Design review of a minibinder against an archaeal DHBP synthase

The target is 3,4-dihydroxy-2-butanone 4-phosphate (DHBP) synthase, a riboflavin biosynthesis enzyme, from a Thermoplasmatota archaeon. Its site is mostly helical, with adjoining loops.

Target sequence: MYEEFESIIERLEDGDFVMVYDADEREDEVDLVTPSEKITPQKIRTLRRDAGGLICVTVPPETWKKLKMPYLSDLLEECADEHSLLLEMKADDIPYDERSTFSLTVNHRDTFTGITDIDRSLTIQRFAKLGSEIDEHSTEEAQKMFGDEFRSPGHVFLLNATEGLVSEREGHTELTTALLKLTELYPSMTICEMLSDQGDSLDEEQAKEYGKENDIPIIEGKKIKEELKDKDV

Starting binder, with two helices and 72 residues: NKEIIEYLKQIRKELDEIAFDNYWKKWDVYKKFKDDEAGKKIQKIFYKNFRIYNDLAFEIDELIKAVYKADQ

Backbone model:
């Protein structure tokens, strides 16, 4: 069942899972989320087994702006002159959103296949560690640091959180990044869509049942927005 | 039992910390001594330690899930 907001923050500080429900206004979708800084192989396994969606990692605006890390859609648009297929495939008809937050996909260079629970945990942990250190460096230094450790493409999907976060966009990327800004953690969330055994999105009632069975709280996007209303995030 | 589950969660957290402390030491050795034969042996030791503690953390994770479901 729903917990107090402060308890949600405490669970995130401890590296525990939370479910974030984006009610009927956007995707009508539940994401299982945990701080990237606290990721472990067992947590990746939980995302893989119990959520089943795409494992993505949010990138706070300070990080992707420092690195000049692009939105994937912008890269595809820039390459369209040389790759005419991209002109035909422009994503201008997304039913619930104006633009996806997808950026690059990455693997840490020390991973083997990049896809295993261990390998994705390594990539995500190291991403969060470098991200937390990047403000001390110039863009050029930060880019070299990132390139020394990561290669692209990879098996971890990065999502650029919109600048202004929930004030500008109210998707799971922005909601979960904003939640972590209320913690002492680097504000990158590892998120995964929850799917049902019937091949559809997990609904709110099913998510509440999962949470009861696994001691994982659920919070609505509306509640997150309300709690952030008077805070500087 | 909530008290037992919280104790096991703390144990899992400690095992993961040890595992990844060893893994990042392996990475540091690689960065500093990647072409050195002693460096390669040191990397293998740290990776072996990582695997030991990671495997234990997975065992505790399974136990937490089993205990929690049995209490329902």
């Amino acid at each position: 069942m729903y917990e107090e907001f402060e308890s949600i923050i405490e669970r995130l500080e401890d590296g525990d899972f939370v479910m974030v429900y984006d009610a009927d206004e956007r995707e009508d979708e539940v994401d299982l989320v945990t701080p990237s800084e606290k990721i472990t192989p067992q947590k990746i396994r939980t995302l893989r087994r119990d959520a089943g969606g795409l494992i993505c990692v949010t990138v706070p605006p300070e990080t992707w702006k420092k690195l000049k890390m692009p939105y994937l859609s912008d890269l595809l648009e820039e390459c369209a002159d040389e790759h005419s297929l991209l002109l035909e495939m422009k994503a201008d008809d997304i039913p619930y959103d104006e633009r996806s937050t997808f950026s690059l996909t990455v693997n840490h260079r020390d991973t083997f296949t990049g896809i295993t629970d261990i390998d994705r945990s390594l990539t995500i942990q190291r991403f969060a560690k470098l991200g937390s250190e990047i403000d001390e460096h110039s863009t050029e230094e930060a880019q070299k640091m990132f390139g020394d450790e990561f290669r692209s493409p990879g098996h971890v999907f990065l999502l650029n959180a919109t600048e202004g976060l929930v004030s500008e966009r109210e998707g799971h990327t922005e909601l979960t990044t904003a939640l972590l800004k209320l913690t002492e953690l680097y504000p990158s969330m590892t998120i995964c869509e929850m799917l049902s055994d019937q091949g559809d999105s997990l609904d709110e009632e099913q998510a509440k049942e999962y949470g009861k069975e696994n001691d994982i709280p659920i919070i609505e996007g509306k509640k997150i927005k309300e709690e952030l209303k008077d805070k500087d995030v | 039992n909530k008290e037992i589950i919280e104790y096991l969660k703390q144990i899992r957290k400690e095992l993961d910390e040890i595992a990844f402390d060893n893994y990042w030491k392996k990475w540091d050795v690689y960065k500093k001594f990647k072409d050195d034969e002693a460096g390669k042996k040191i990397q293998k030791i740290f990776y072996k330690n990582f695997r030991i503690y990671n495997d234990l953390a997975f065992e505790i994770d399974e136990l937490i899930k089993a205990v929690y479901k049995a209490d329902q």

The binder's first helix lies along the target's Thr40, Pro41, Asp110, Leu122 and Gln125. Its second passes the target's Ile118, Gln42 and Arg45 and ends near Asn214. All structures and binding outcomes here come from prediction, and none from experiment.

Mutant 1. With leucine in place of Tyr68, predicted recognition of the target is intact. Tyrosine rests against the target's Asn214 and Asp215, while leucine reaches only Asn214, so the extra contact seems to matter little. The starting design remains the running best.

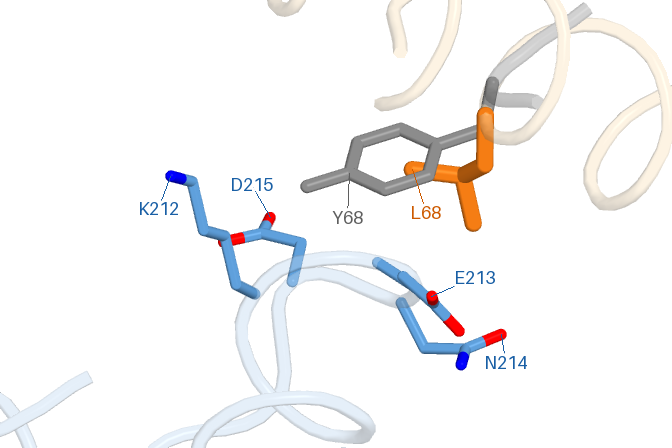
Leucine in place of Tyr68 near target residues Lys212 to Asp215, with the old side chain gray, the new one orange and the target blue. In every panel, a dashed line is a polar contact in that particular model; the text goes by what most predictions agree on, which may be fewer bonds.

Mutant 2. Tyrosine in place of Asp61, with aspartate in place of Glu62, appears beneficial to predicted binding. Position 61 stays against the target's Gln42 and trades a salt bridge to Arg45 for a hydrogen bond to Thr46. The shorter acid at 62 still pairs with the target's Arg45 but no longer with Arg49. Neither substitution can be credited alone, and both enter the running best.

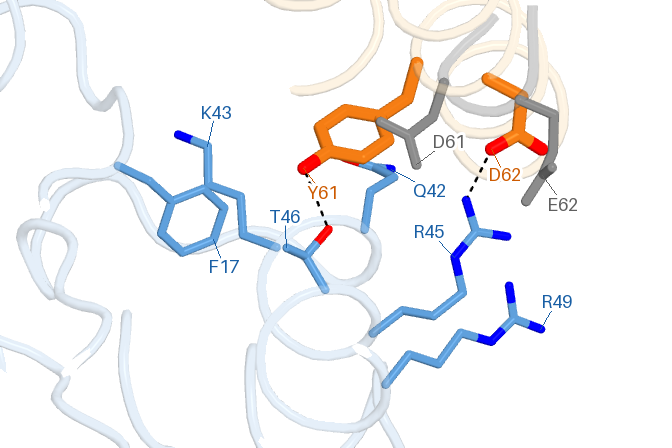
Tyrosine in place of Asp61 and aspartate in place of Glu62, with the target's Gln42, Arg45, Thr46 and Arg49.

Mutant 3. If you put asparagine in place of Arg12, tyrosine in place of Phe46, threonine in place of Phe58 and phenylalanine in place of Tyr68, predicted binding goes up. Removing Arg12 takes a positive charge away from the target's Lys43, plausibly easing repulsion. Thr58 gives up packing on the target's Pro41 and Arg45 but hydrogen-bonds to Gln42. Phe68 keeps tyrosine's packing without its hydrogen bond to the target's Lys212 backbone, and position 46 has no steady contact either way. All four are carried forward, their separate contributions unknown.

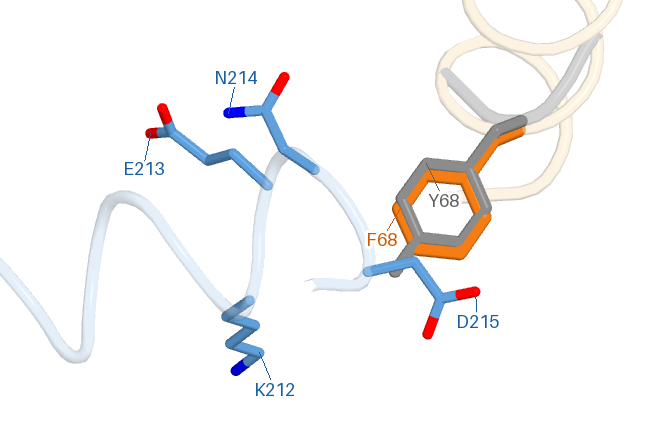
Phenylalanine in place of Tyr68, beside target residues Lys212 to Asp215.

Mutant 4. With isoleucine in place of Phe20 and methionine in place of Tyr23, the binder is predicted to grip the target far worse. Phe20 spans the target's Thr40, Pro41, Leu122 and Gln125, whereas isoleucine touches only Gln125. Methionine packs against the target's Pro41, Ser121 and Leu122 but loses the hydrogen bond to Asp110. Either could be responsible, and neither is kept.

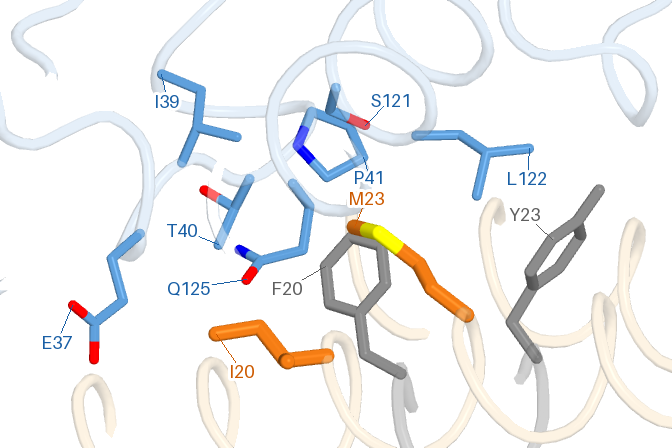
Isoleucine in place of Phe20 and methionine in place of Tyr23, with the target's Thr40, Pro41, Ser121, Leu122 and Gln125.

Mutant 5. As I read the prediction, methionine in place of Tyr23 alone is a large loss for binding. Contact with the target's Leu122 survives, but the hydrogen bond to Asp110 goes, as does the salt bridge from the binder's Lys26 to that aspartate. This position probably needs a hydrogen-bond donor. Tyr23 stays.

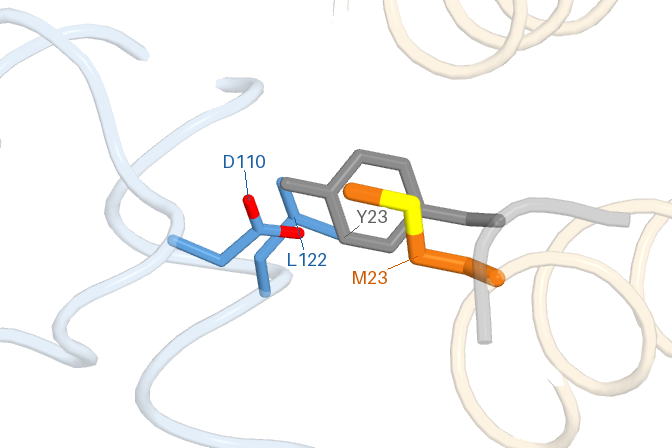
Methionine in place of Tyr23, with the target's Asp110 and Leu122.

Mutant 6. The outcome of histidine in place of Phe20 is a large loss in computed engagement. Histidine touches and hydrogen-bonds to the target's Gln125 but leaves Thr40, Pro41 and Leu122. A smaller, polar ring seems ill suited to this largely nonpolar patch, and Phe20 is retained.

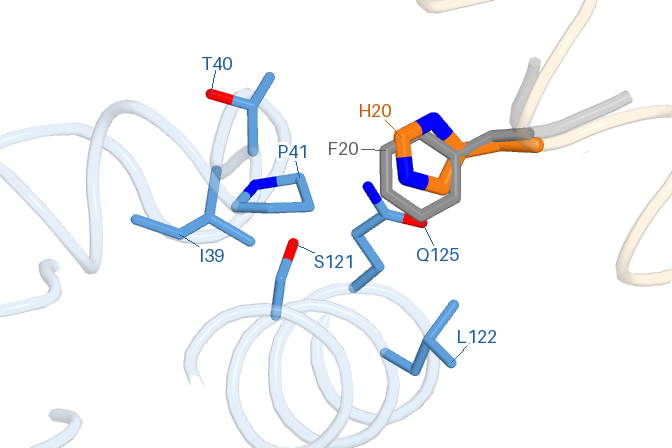
Histidine in place of Phe20, with the target's Thr40, Pro41, Leu122 and Gln125.

Mutant 7. In the variant with asparagine in place of Asp16, predicted recognition is better. The side chain still lies against the target's Thr40 and adds a hydrogen bond to Gln42. A neutral amide can both donate and accept hydrogen bonds, and may be cheaper to bury than a carboxylate. This becomes the running best.

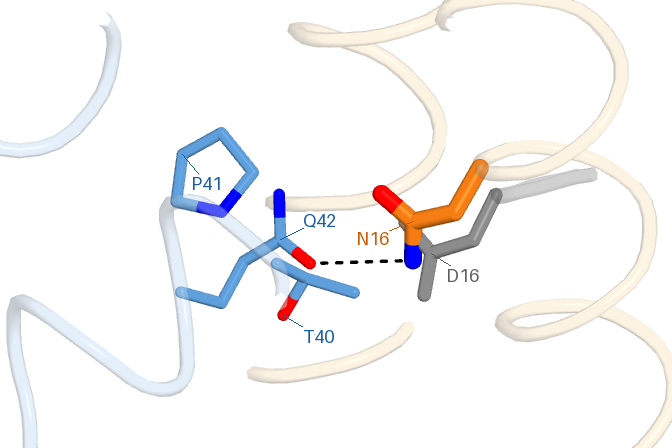
Asparagine in place of Asp16, with the target's Thr40, Pro41 and Gln42.

Mutant 8. Valine in place of Tyr23, asparagine in place of Thr58, serine in place of Tyr61 and glutamine in place of Asp62 together appear very detrimental to predicted binding. The replaced residues had bonded to the target's Asp110, Gln42, Thr46 and Arg45, respectively. The mutant cannot be placed reliably on the target, so its contacts are unknown, though valine's inability to donate a side-chain hydrogen bond is one suspect. All four are dropped.

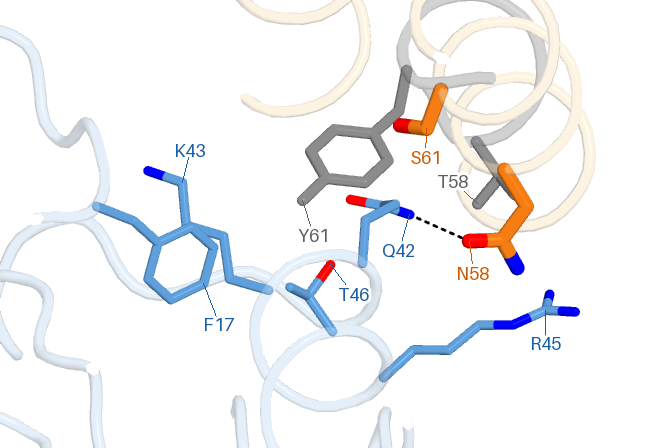
Serine in place of Tyr61 and asparagine in place of Thr58, with the target's Gln42, Arg45 and Thr46.

Mutant 9. If you put glycine in place of Phe20, predicted binding goes down. Packing from this position against the target's Thr40, Leu122 and Gln125 disappears. The binder's Trp24 picks up contact with the target's Pro41 and Gln125, which may explain why glycine costs less than histidine. The running best is unchanged.

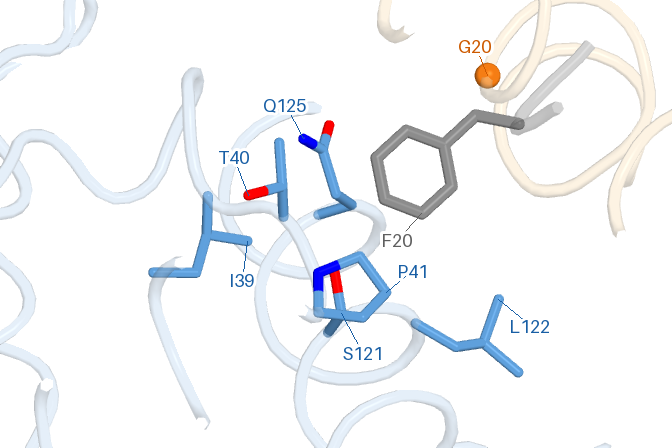
Glycine in place of Phe20, with the target's Thr40, Pro41, Leu122 and Gln125.

Mutant 10. With arginine in place of Tyr23 and leucine in place of Phe68, the modelled grip is about the same. Arginine keeps the hydrogen bond to the target's Asp110 backbone, forms a salt bridge with its side chain and still meets Leu122. This suggests that a long donor can stand in for the aromatic ring. Leu68 again touches only the target's Asn214. Neither is adopted.

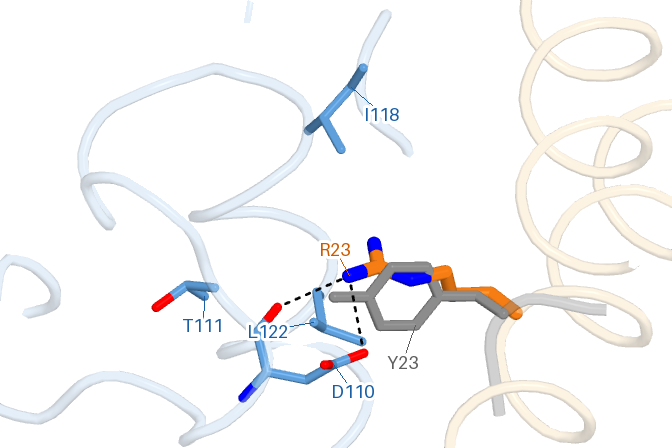
Arginine in place of Tyr23, with the target's Asp110, Ile118 and Leu122.

Mutant 11. The way I see it, aspartate in place of Tyr61 is a non-event for predicted binding. This reversal gives up the hydrogen bond to the target's Thr46, restores the salt bridge to Arg45 and keeps contact with Gln42. The exchange looks even, which casts doubt on tyrosine as the source of the gain in mutant 2. Tyr61 stays.

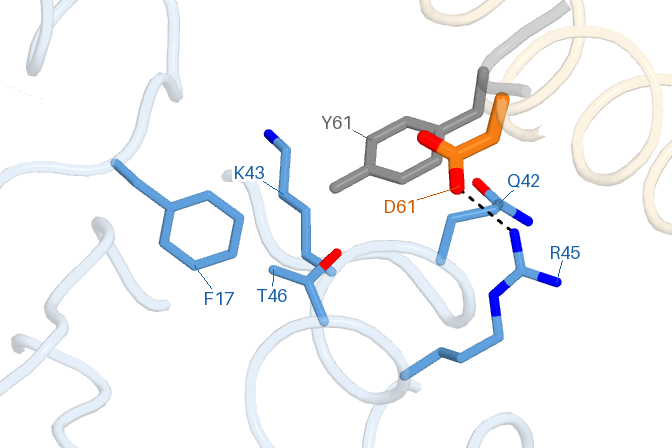
Aspartate in place of Tyr61, with the target's Gln42, Arg45 and Thr46.

Mutant 12. The outcome of proline in place of Arg51 is a loss in predicted engagement. Arginine only grazes the target's Ile118, and proline has no steady contact, so the contacts explain little. More likely, proline disturbs the binder's second helix. It is not kept.

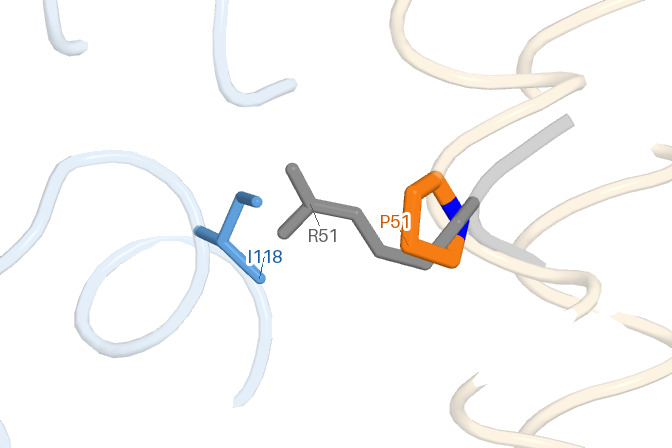
Proline in place of Arg51, near the target's Ile118.

Mutant 13. In the variant with glycine in place of Gln72, computed recognition is intact. The binder's last residue loses its hydrogen bond to the target's Lys212 backbone, but a bond from a presumably mobile chain end may be worth little. The running best keeps Gln72.

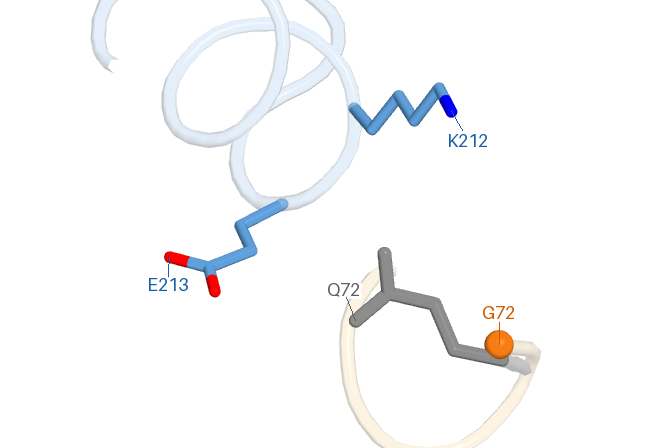
Glycine in place of Gln72, near the target's Lys212 and Glu213.

Mutant 14. Glutamate in place of Asp36 appears beneficial to predicted binding. This loop position has no steady target contact before or after, so no direct interaction explains the gain. Elsewhere, the binder's Asn12, Phe20 and Asp28 gain contacts with the target's Gln42, Ser121 and Arg126, respectively, while its Lys26 and Thr58 lose theirs to Asp110 and Gln42. The pose may have shifted a little. Glu36 joins the running best.

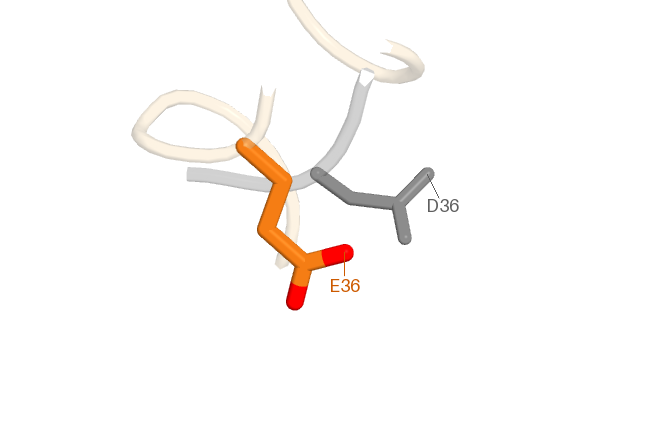
Glutamate in place of Asp36, with the old binder laid onto the new pose and no target residue close enough to draw.

Mutant 15. If you put tryptophan in place of Phe20, threonine in place of Trp27, tyrosine in place of Asp28 and methionine in place of Tyr47, predicted binding falls sharply. Trp20 holds the target's Pro41, Leu122 and Gln125 but misses Thr40 and Ser121. Thr27 leaves the target's His108 and only brushes Asp110, and Tyr28 forfeits the salt bridge to Arg126. Met47 loses tyrosine's packing on the target's Ile118 and Leu122 and its hydrogen bond to Asp119. No single substitution can be blamed, and none is kept.

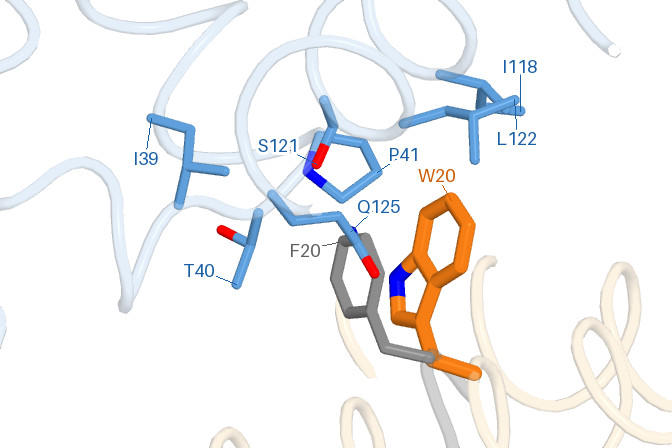
Tryptophan in place of Phe20, with the target's Thr40, Pro41, Ser121, Leu122 and Gln125.

Mutant 16. With serine in place of Asn12, glutamine in place of Asn16, phenylalanine in place of Tyr23 and valine in place of Tyr61, the predicted grip is far worse. Gln16 preserves asparagine's contacts, but Ser12 and Val61 lose hydrogen bonds to the target's Gln42 and Thr46, respectively. Phe23 lies against the target's Asp110 and Leu122 with no hydroxyl to donate. That echoes mutant 5, though the cause is not isolated. All four are dropped.

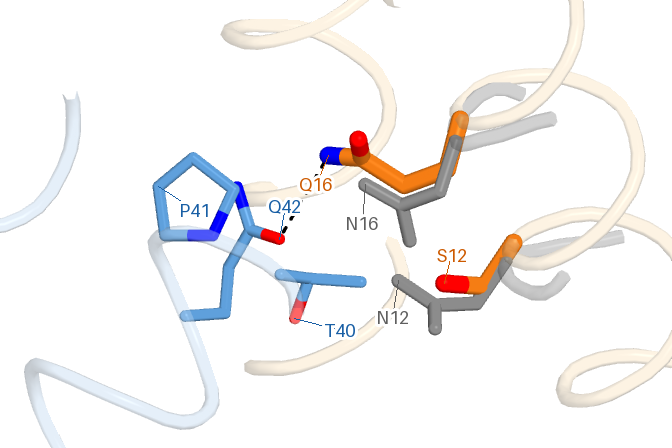
Glutamine in place of Asn16 and serine in place of Asn12, with the target's Thr40, Pro41 and Gln42.

The best design overall is mutant 14, which has a confidently modelled interface and is predicted to bind far better than the start. Its new residues are Asn12, Asn16, Glu36, Tyr46, Thr58, Tyr61, Asp62 and Phe68.

Final sequence: NKEIIEYLKQINKELNEIAFDNYWKKWDVYKKFKDEEAGKKIQKIYYKNFRIYNDLATEIYDLIKAVFKADQ

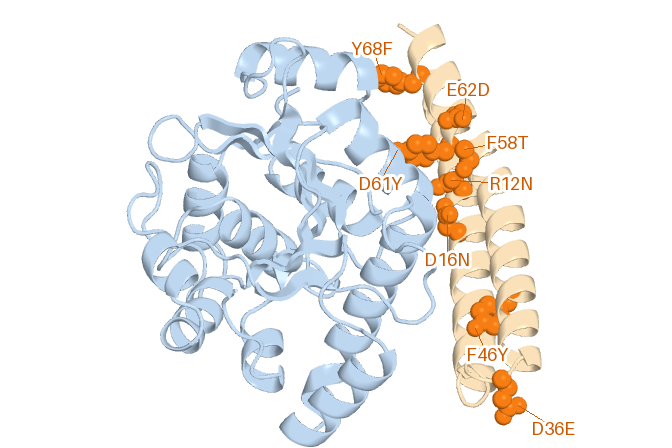
The final complex, with the target pale blue, the binder pale orange and the side chains that differ from the start as orange spheres.

The predictions favor two anchors on the binder's first helix: phenylalanine at 20, over the target's Pro41, Leu122 and Gln125, and a long hydrogen-bond donor at 23, tyrosine or apparently arginine, for the target's Asp110. The binder's Trp24, Trp27, Tyr47 and Phe50 add packing around them, though none is tested alone. Asparagine is preferred to aspartate at binder position 16, facing the target's Gln42. Glutamate is favored at 36, for unclear reasons.

On the second helix, the favored designs keep an acid at 62 for the target's Arg45. Position 61 accepts tyrosine or aspartate, and 68 and the terminal 72 tolerate smaller residues. The predictions argue against small or polar residues at 20, side chains at 23 that cannot hydrogen-bond to the target's Asp110, proline at 51 and, more tentatively, a positive charge at 12 beside the target's Lys43.